Target, the RCK C-terminal domain of the uncharacterized Rhodopirellula baltica transporter RB4869: GQSSAEIAESNSIGRRVVRIANPVVSGKRPSDIVAFADSPCQMSRVQREGRWRPTPPDYQFEIGDDVMLVGGASEIRRVSETLGE

Starting design, a 77-residue minibinder: DDYEDIIKRLEKALKKLKKNDDDDKVAKKISNMLQDAIDKLKKNDDDDEAFDKAFFVLNIAASVLKALAEKKKKRKQ

Predicted starting complex, target first:
């Protein structure tokens, strides 16, 4: 099967902006969400009220935030579905 | 500075990985990716794509370091 090293090649690392829309995650931290905690997918930056910033260590999801997901296509898709797609 | 912080994390991971790579092909590949990420971020302090991708490379490096540590543990048994 495809290894993490093969996915980690610069051209294979994807990025996707996802709007938080799932009320189940509202008020929770990424570490509280199983789909996120079990995934190599990372959240590098978040945007609230028009300003992108590096994800703070105490970040809690809020409906309407945008987050930048970074990782392989399949991991991004699965996390996106959990967050509100 | 967020760029300086991520660069320090990448450099720390690279140092650990090179110390423990034990001729592992995956470990050498990830070391090259870490170095490339460091070089890109030092070259250009407004490269958001390089910044975002560095988070993923750090996560992969952590996974590879864990795998190498377990491999070493088995060899000593």
């Amino acid at each position: 099967g495809q290894s993490s090293a093969e996915i980690a090649e610069s051209n294979s690392i994807g990025r996707r902006v996802v709007r938080i829309a799932n009320p189940v995650v509202s008020g929770k931290r990424p570490s509280d969400i199983v789909a996120f905690a079990d995934s190599p997918c990372q959240m590098s930056r978040v945007q609230r009220e028009g300003r992108w910033r590096p994800t703070p260590p105490d970040y809690q999801f809020e409906i309407g935030d945008d987050v930048m997901l970074v990782g392989g296509a399949s991991e991004i898709r699965r996390v996106s579905e959990t967050l509100g797609e | 500075d967020d760029y300086e912080d991520i660069i320090k994390r990448l450099e720390k991971a690279l140092k650990k990985l090179k110390k423990n790579d034990d001729d592992d092909k995956v470990a050498k590949k990830i070391s090259n990716m870490l170095q490339d990420a460091i070089d890109k971020l030092k070259k250009n302090d407004d490269d958001d794509e390089a910044f975002d991708k560095a988070f993923f490379v750090l996560n992969i490096a952590a996974s590879v370091l864990k795998a190498l540590a377990e491999k070493k543990k088995k060899r000593k048994q």

The site spanned several target strands and the neighbouring helical and loop segments. Binder helix 3 lay across it, with Asp48, Glu49 and Asp52 facing the target's basic Arg15 and Arg45, and Phe51, Phe55 and Phe56 resting on adjacent surfaces. Helix 2 met target Ala5, Ala8 and Glu9. All structures and binding effects were computed, so experiments might show something different. Each candidate carried binder substitutions made on the working design, meaning the best one so far.

F56N, in helix 3, was predicted to be severely damaging. Phe56 had nestled against target Ile7, Ile13, Pro40, Val70 and Gly71, and with asparagine the binder could not be placed reliably. A small polar amide probably covered this largely nonpolar patch poorly.

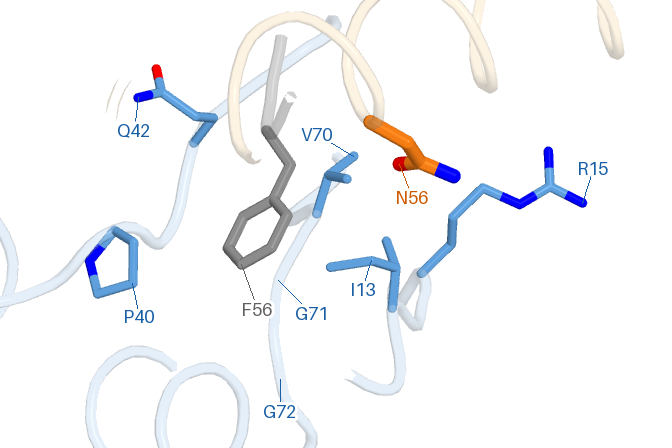
F56N, with the old side chain in gray, the new one in orange and target residues, including Ile13, Pro40 and Val70, in blue. Here and below, any dashes link polar atoms that lie close in one sampled model; the text follows the consensus of the predictions, so the two can differ.

I30R and N32R in helix 2, combined with N59Q in helix 3, ranked higher and became the working design. Neither arginine held a steady contact, and Gln59 lay against target Gln42 without Asn59's hydrogen bonds. The binder shifted, losing packing on target Ser4, Ala5 and Ala8 through its residues 60, 30 and 33, while Glu49 gained a salt bridge to target Arg15. That bridge may have helped, but no single substitution could be credited.

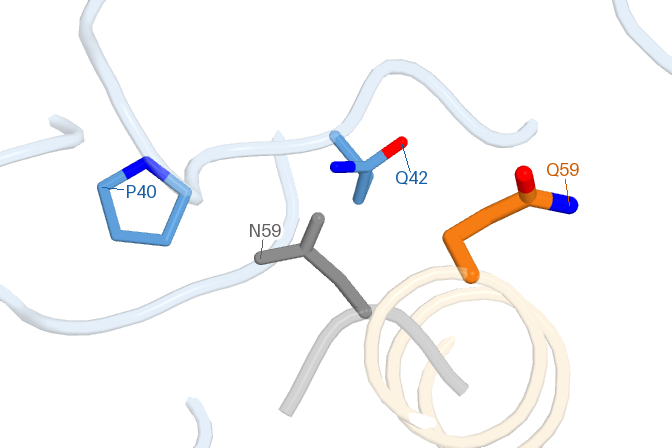
N59Q beside target Pro40 and Gln42.

For E49W in helix 3, the predicted effect was strongly negative. Glu49 had paired with target Arg15, and the candidate had no dependable binding mode. Losing the charge, adding a bulky ring, or both could have been responsible.

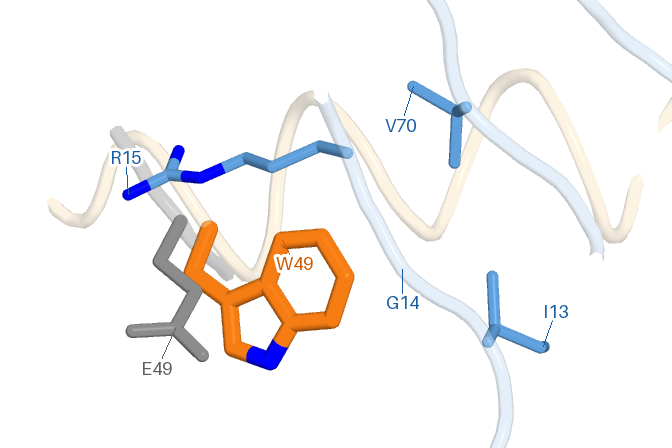
E49W near target Ile13, Arg15 and Val70.

The candidate carrying R32Q, F56L and I60F ranked far lower, with its placement uncertain. Arg32 had lacked a steady partner and Ile60 had only grazed target Pro40, whereas Phe56 had covered target Ile13, Gln42, Val70 and Gly71. Loss of that ring was the likeliest cause, though it was not isolated.

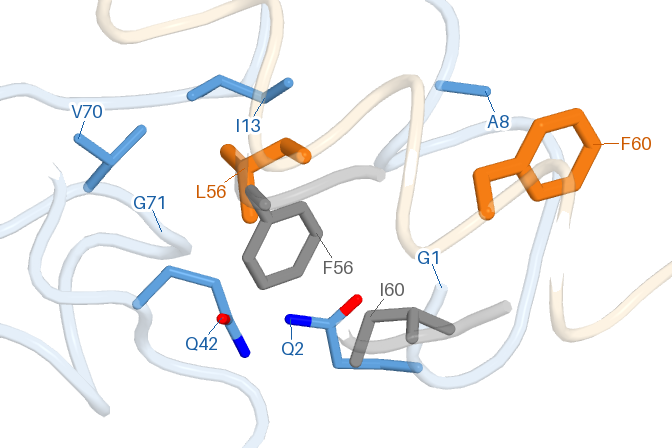
F56L and I60F with target residues including Ala8, Ile13, Gln42 and Val70.

F55Q, in helix 3, had a large negative predicted effect. Phe55 had lain along the target strand at Gln42, Met43 and Ser44, and no convincing complex emerged with glutamine. Although partly polar, this surface appeared to suit a broad ring better than a flexible amide.

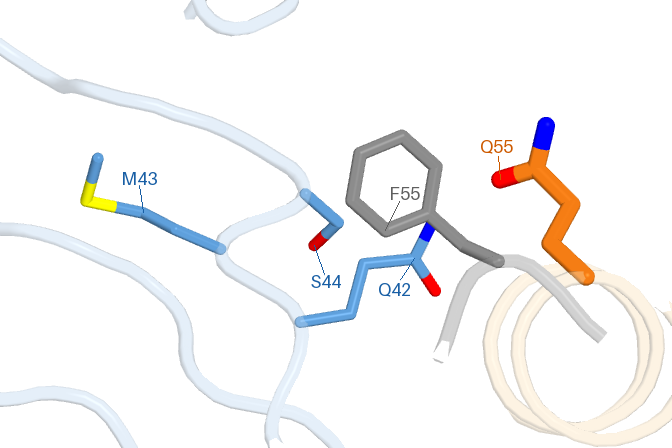
F55Q against target Gln42, Met43 and Ser44.

With F56K, the design ranked far lower. The ring's contacts around target Ile13 and Val70 gave way to an unresolved interface, plausibly because burying a charge against nonpolar side chains is costly.

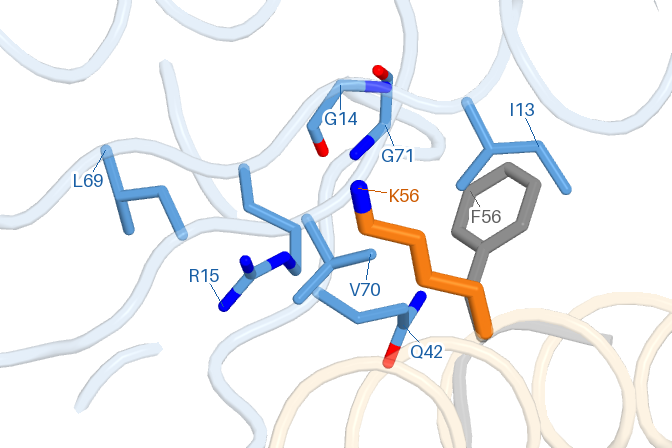
F56K laid onto the earlier design's pose, near target Ile13, Arg15, Gln42 and Val70.

D52F, in helix 3, was predicted to be highly damaging. Asp52 had formed salt bridges with both target Arg15 and Arg45 and a hydrogen bond to target Ser44. Phenylalanine could supply none of these, which probably explained why the candidate found no reliable position.

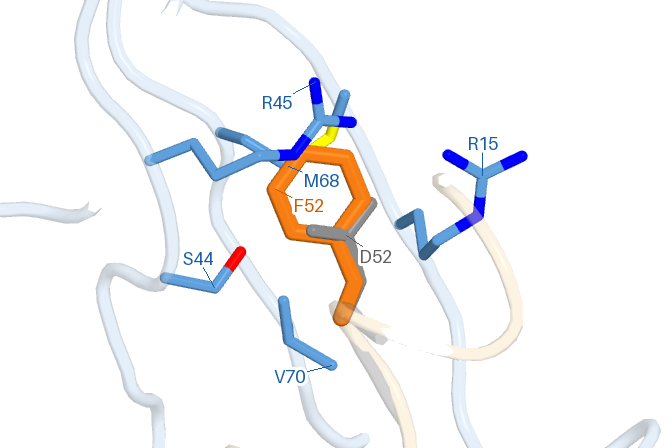
D52F superimposed on the earlier design's pose, among target Arg15, Ser44 and Arg45.

E49D ranked lower. Aspartate kept both the packing and the salt bridge that glutamate had made with target Arg15, so the contacts did not explain the drop. The shorter side chain may have reached the arginine with poorer geometry.

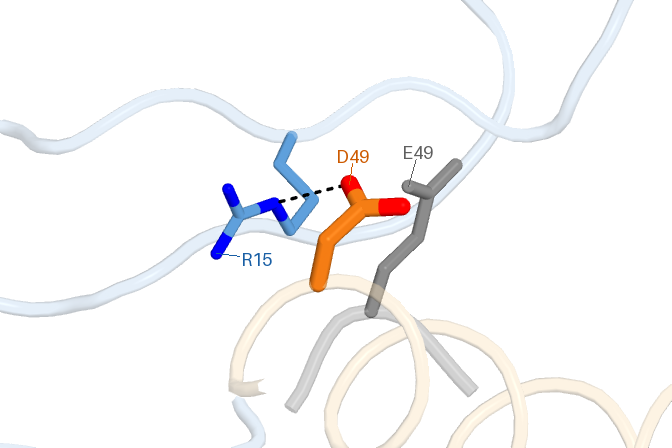
E49D beside target Arg15.

Together, K53L, F55S and F56A had a strongly negative predicted effect. Lys53 had touched target Ile13 and hydrogen-bonded to the backbone of target Ser10. The candidate removed that donor and two aromatic rings from helix 3 at once, leaving its placement doubtful and the individual costs unknown.

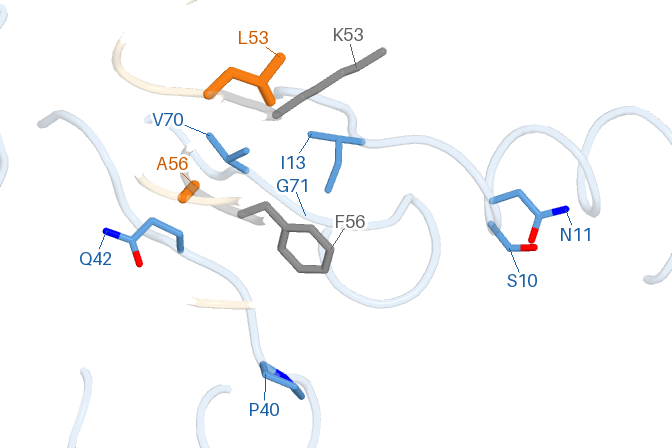
F56A and K53L with target residues including Ser10, Ile13, Gln42 and Val70.

K40V in helix 2, with D52K and K53E, ranked far lower and gave no trustworthy complex. Lys40 had only brushed target Ser10, while Lys53 had bonded to its backbone. Replacing Asp52 with a positive charge between the target arginines was probably repulsive, although the other substitutions may have contributed.

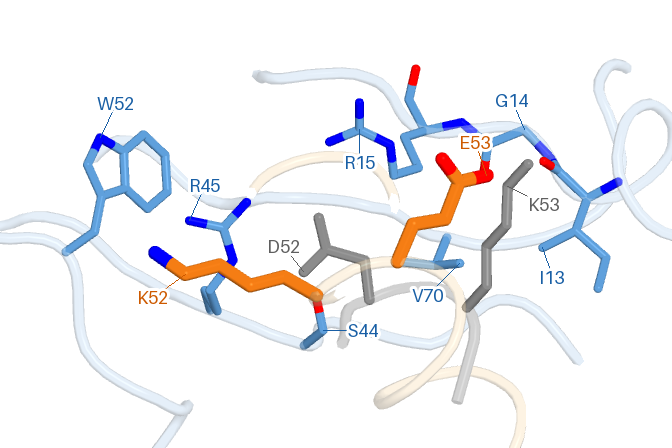
D52K and K53E laid onto the earlier design's pose, near target Ile13, Arg15, Ser44 and Arg45.

The predicted effect of D52Q alone was strongly negative, and the binding mode became uncertain. Glutamine could still form hydrogen bonds, but it was longer and could not replace the salt bridges to target Arg15 and Arg45. Polarity alone therefore seemed insufficient here.

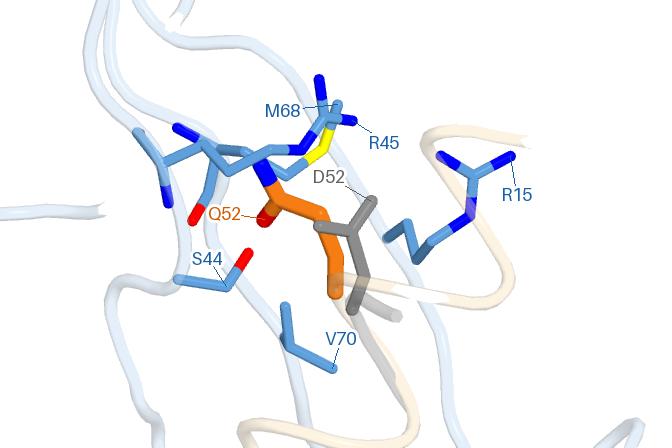
D52Q overlaid on the earlier design's pose, with target Arg15, Ser44 and Arg45.

Combining R32Y, D52Q and F55I was predicted to be very damaging. The candidate lacked both the acid between the target arginines and the ring over target Gln42 to Ser44, and could not be positioned with confidence. Because D52Q had been so costly alone, this revealed little about Tyr32 or Ile55.

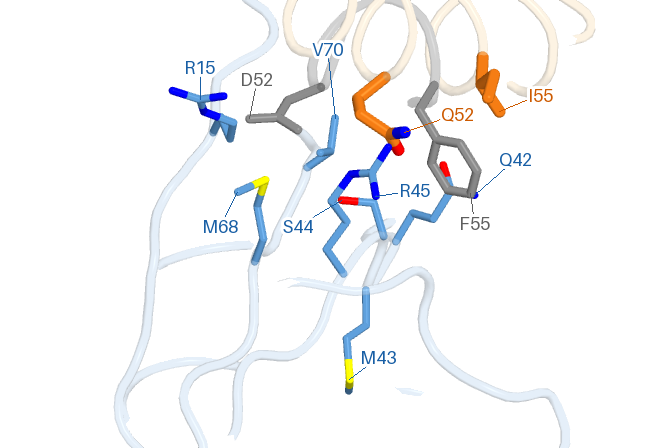
D52Q and F55I facing target Arg15, Gln42, Ser44 and Arg45.

A candidate with D48L, E49Q and D52S ranked far lower. Asp48 had paired with target Arg45, Glu49 with target Arg15, and Asp52 with both. Neutralizing this stretch of helix 3 left no well-defined complex, consistent with a need for complementary charge.

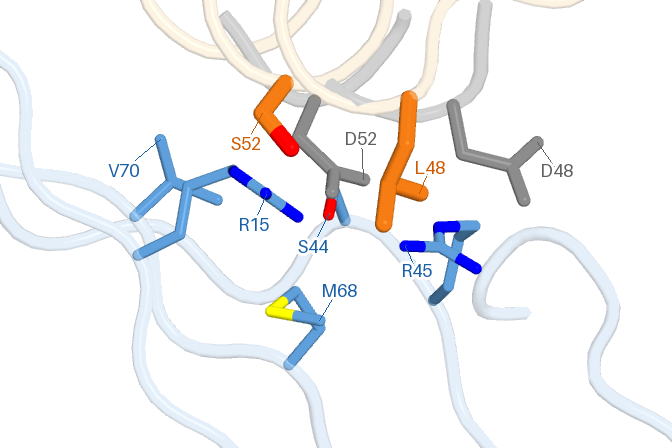
D52S and D48L laid onto the earlier design's pose, near target Arg15, Ser44 and Arg45.

S63K, further along helix 3, was predicted to be advantageous and joined the working design. Ser63 had made no steady contact, whereas the longer lysine just reached target Ser39, Pro40 and Gln42. Such faint contacts hardly explained the gain, and lysine's greater helix propensity may have contributed.

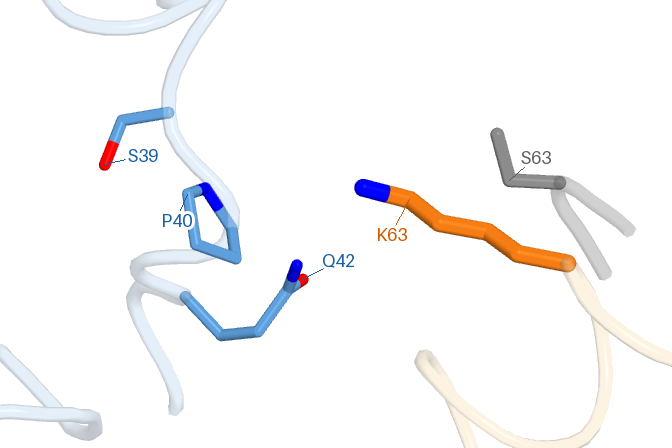
S63K beside target Ser39, Pro40 and Gln42.

F56M ranked far lower. Methionine still met target Ile13, Gln42, Val70 and Gly71, but the binder shifted. Alongside the asparagine and lysine results, this suggested that the patch favored the flat, rigid shape of phenylalanine as well as its nonpolar character.

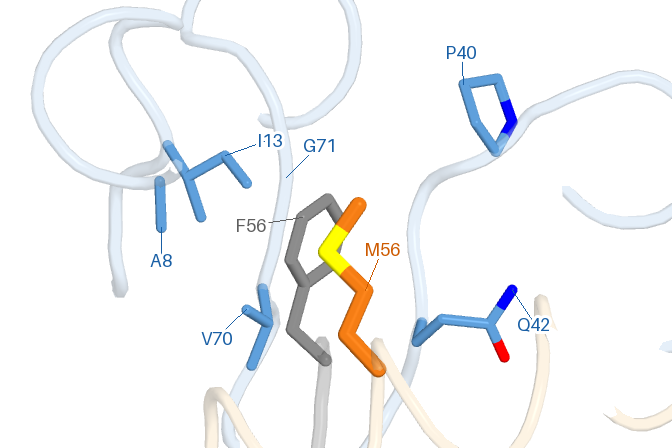
F56M among target residues including Ile13, Gln42, Val70 and Gly71.

M33H, in helix 2, was predicted to be tolerated, ranking about the same, and was not carried forward. Met33 had only skimmed target Glu9 and histidine found no lasting partner, so little appeared to be lost or gained.

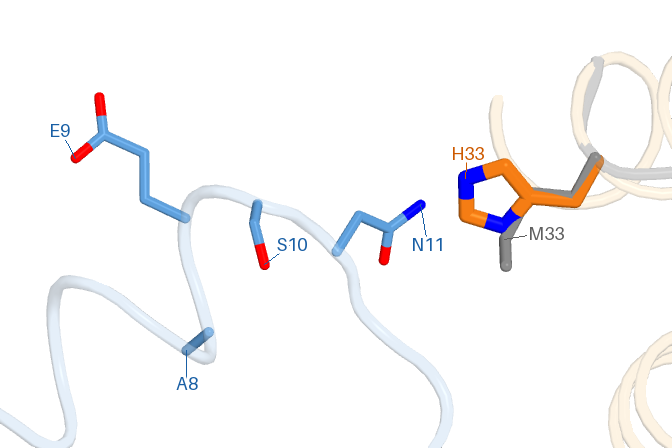
M33H near target Ala8, Glu9, Ser10 and Asn11.

For E49D, F51Y and Q59W together, all in helix 3, the predicted effect was strongly negative. Asp49 retained the bridge to target Arg15, Tyr51 kept target Arg45 but lost Pro54, and Trp59 reached target Pro40 as well as Gln42. The binder moved, bringing Asp52 to target Met68, and Lys53 to target Val70 and the backbone of Ile13. These added contacts evidently did not compensate. E49D had been unfavorable alone, but the shares of the other substitutions were unresolved.

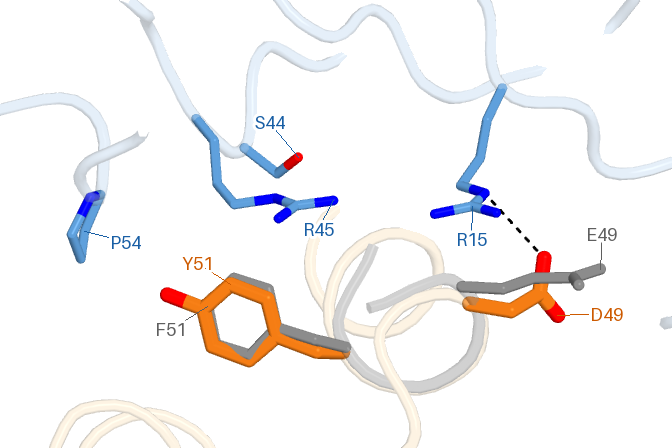
F51Y and E49D with target Arg15, Ser44, Arg45 and Pro54.

K29I, in helix 2, had a positive predicted effect and was retained. It exchanged a salt bridge to target Glu9 for packing against target Ala8. Binder Arg30 also gained a hydrogen bond to the backbone of target Ile7, and Phe56 extended its contacts to target Ser4 and Ile7. A compact nonpolar side chain may have let this target loop settle more closely against the binder.

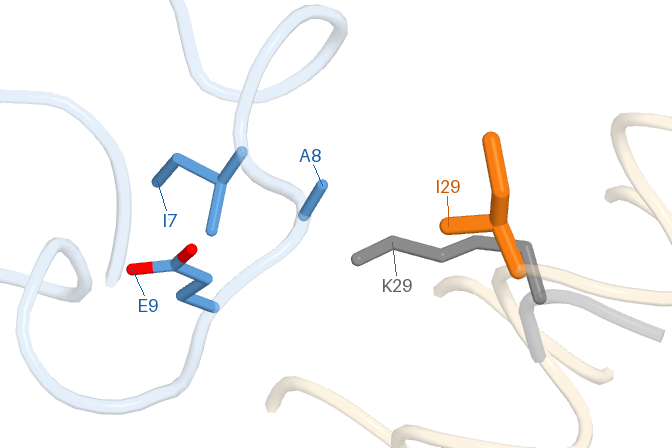
K29I beside target Ile7, Ala8 and Glu9.

The best design carried K29I, I30R, N32R, N59Q and S63K, ranked far higher than the start and had a confidently predicted interface.

Final design: DDYEDIIKRLEKALKKLKKNDDDDKVAKIRSRMLQDAIDKLKKNDDDDEAFDKAFFVLQIAAKVLKALAEKKKKRKQ

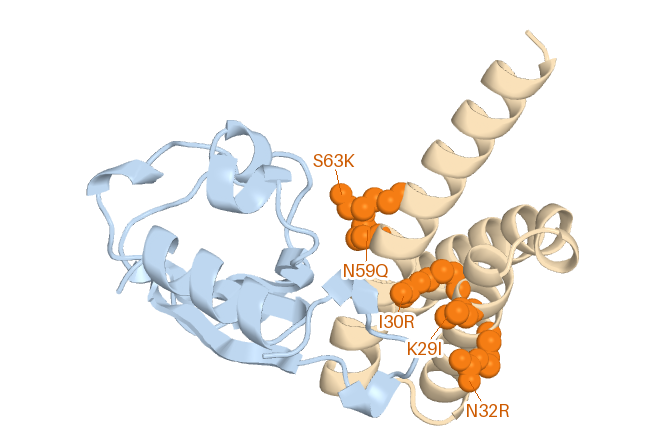
The whole final complex, with the target in pale blue, the binder in pale orange and side chains that differ from the start as orange spheres.

Overall, the predictions favored a binder whose helix 3 presented acids to the target arginines and aromatic rings to the surfaces beside them. Position 52 suited aspartate, bridging target Arg15 and Arg45 and bonding to Ser44, while position 49 preferred glutamate to aspartate or tryptophan. Phenylalanine was favored at 55, over target Gln42 to Ser44, and at 56, on the patch around target Ile13 and Val70. Binder Asp48, Phe51 and Lys53 supported this core, although none was varied alone. At the margins, the predictions favored isoleucine at 29, lysine at 63, and Arg30, Arg32 and Gln59 as a set, while position 33 accepted histidine. They disfavored neutralizing or reversing the acids, making Phe55 or Phe56 polar, and even exchanging Phe56 for nonpolar methionine.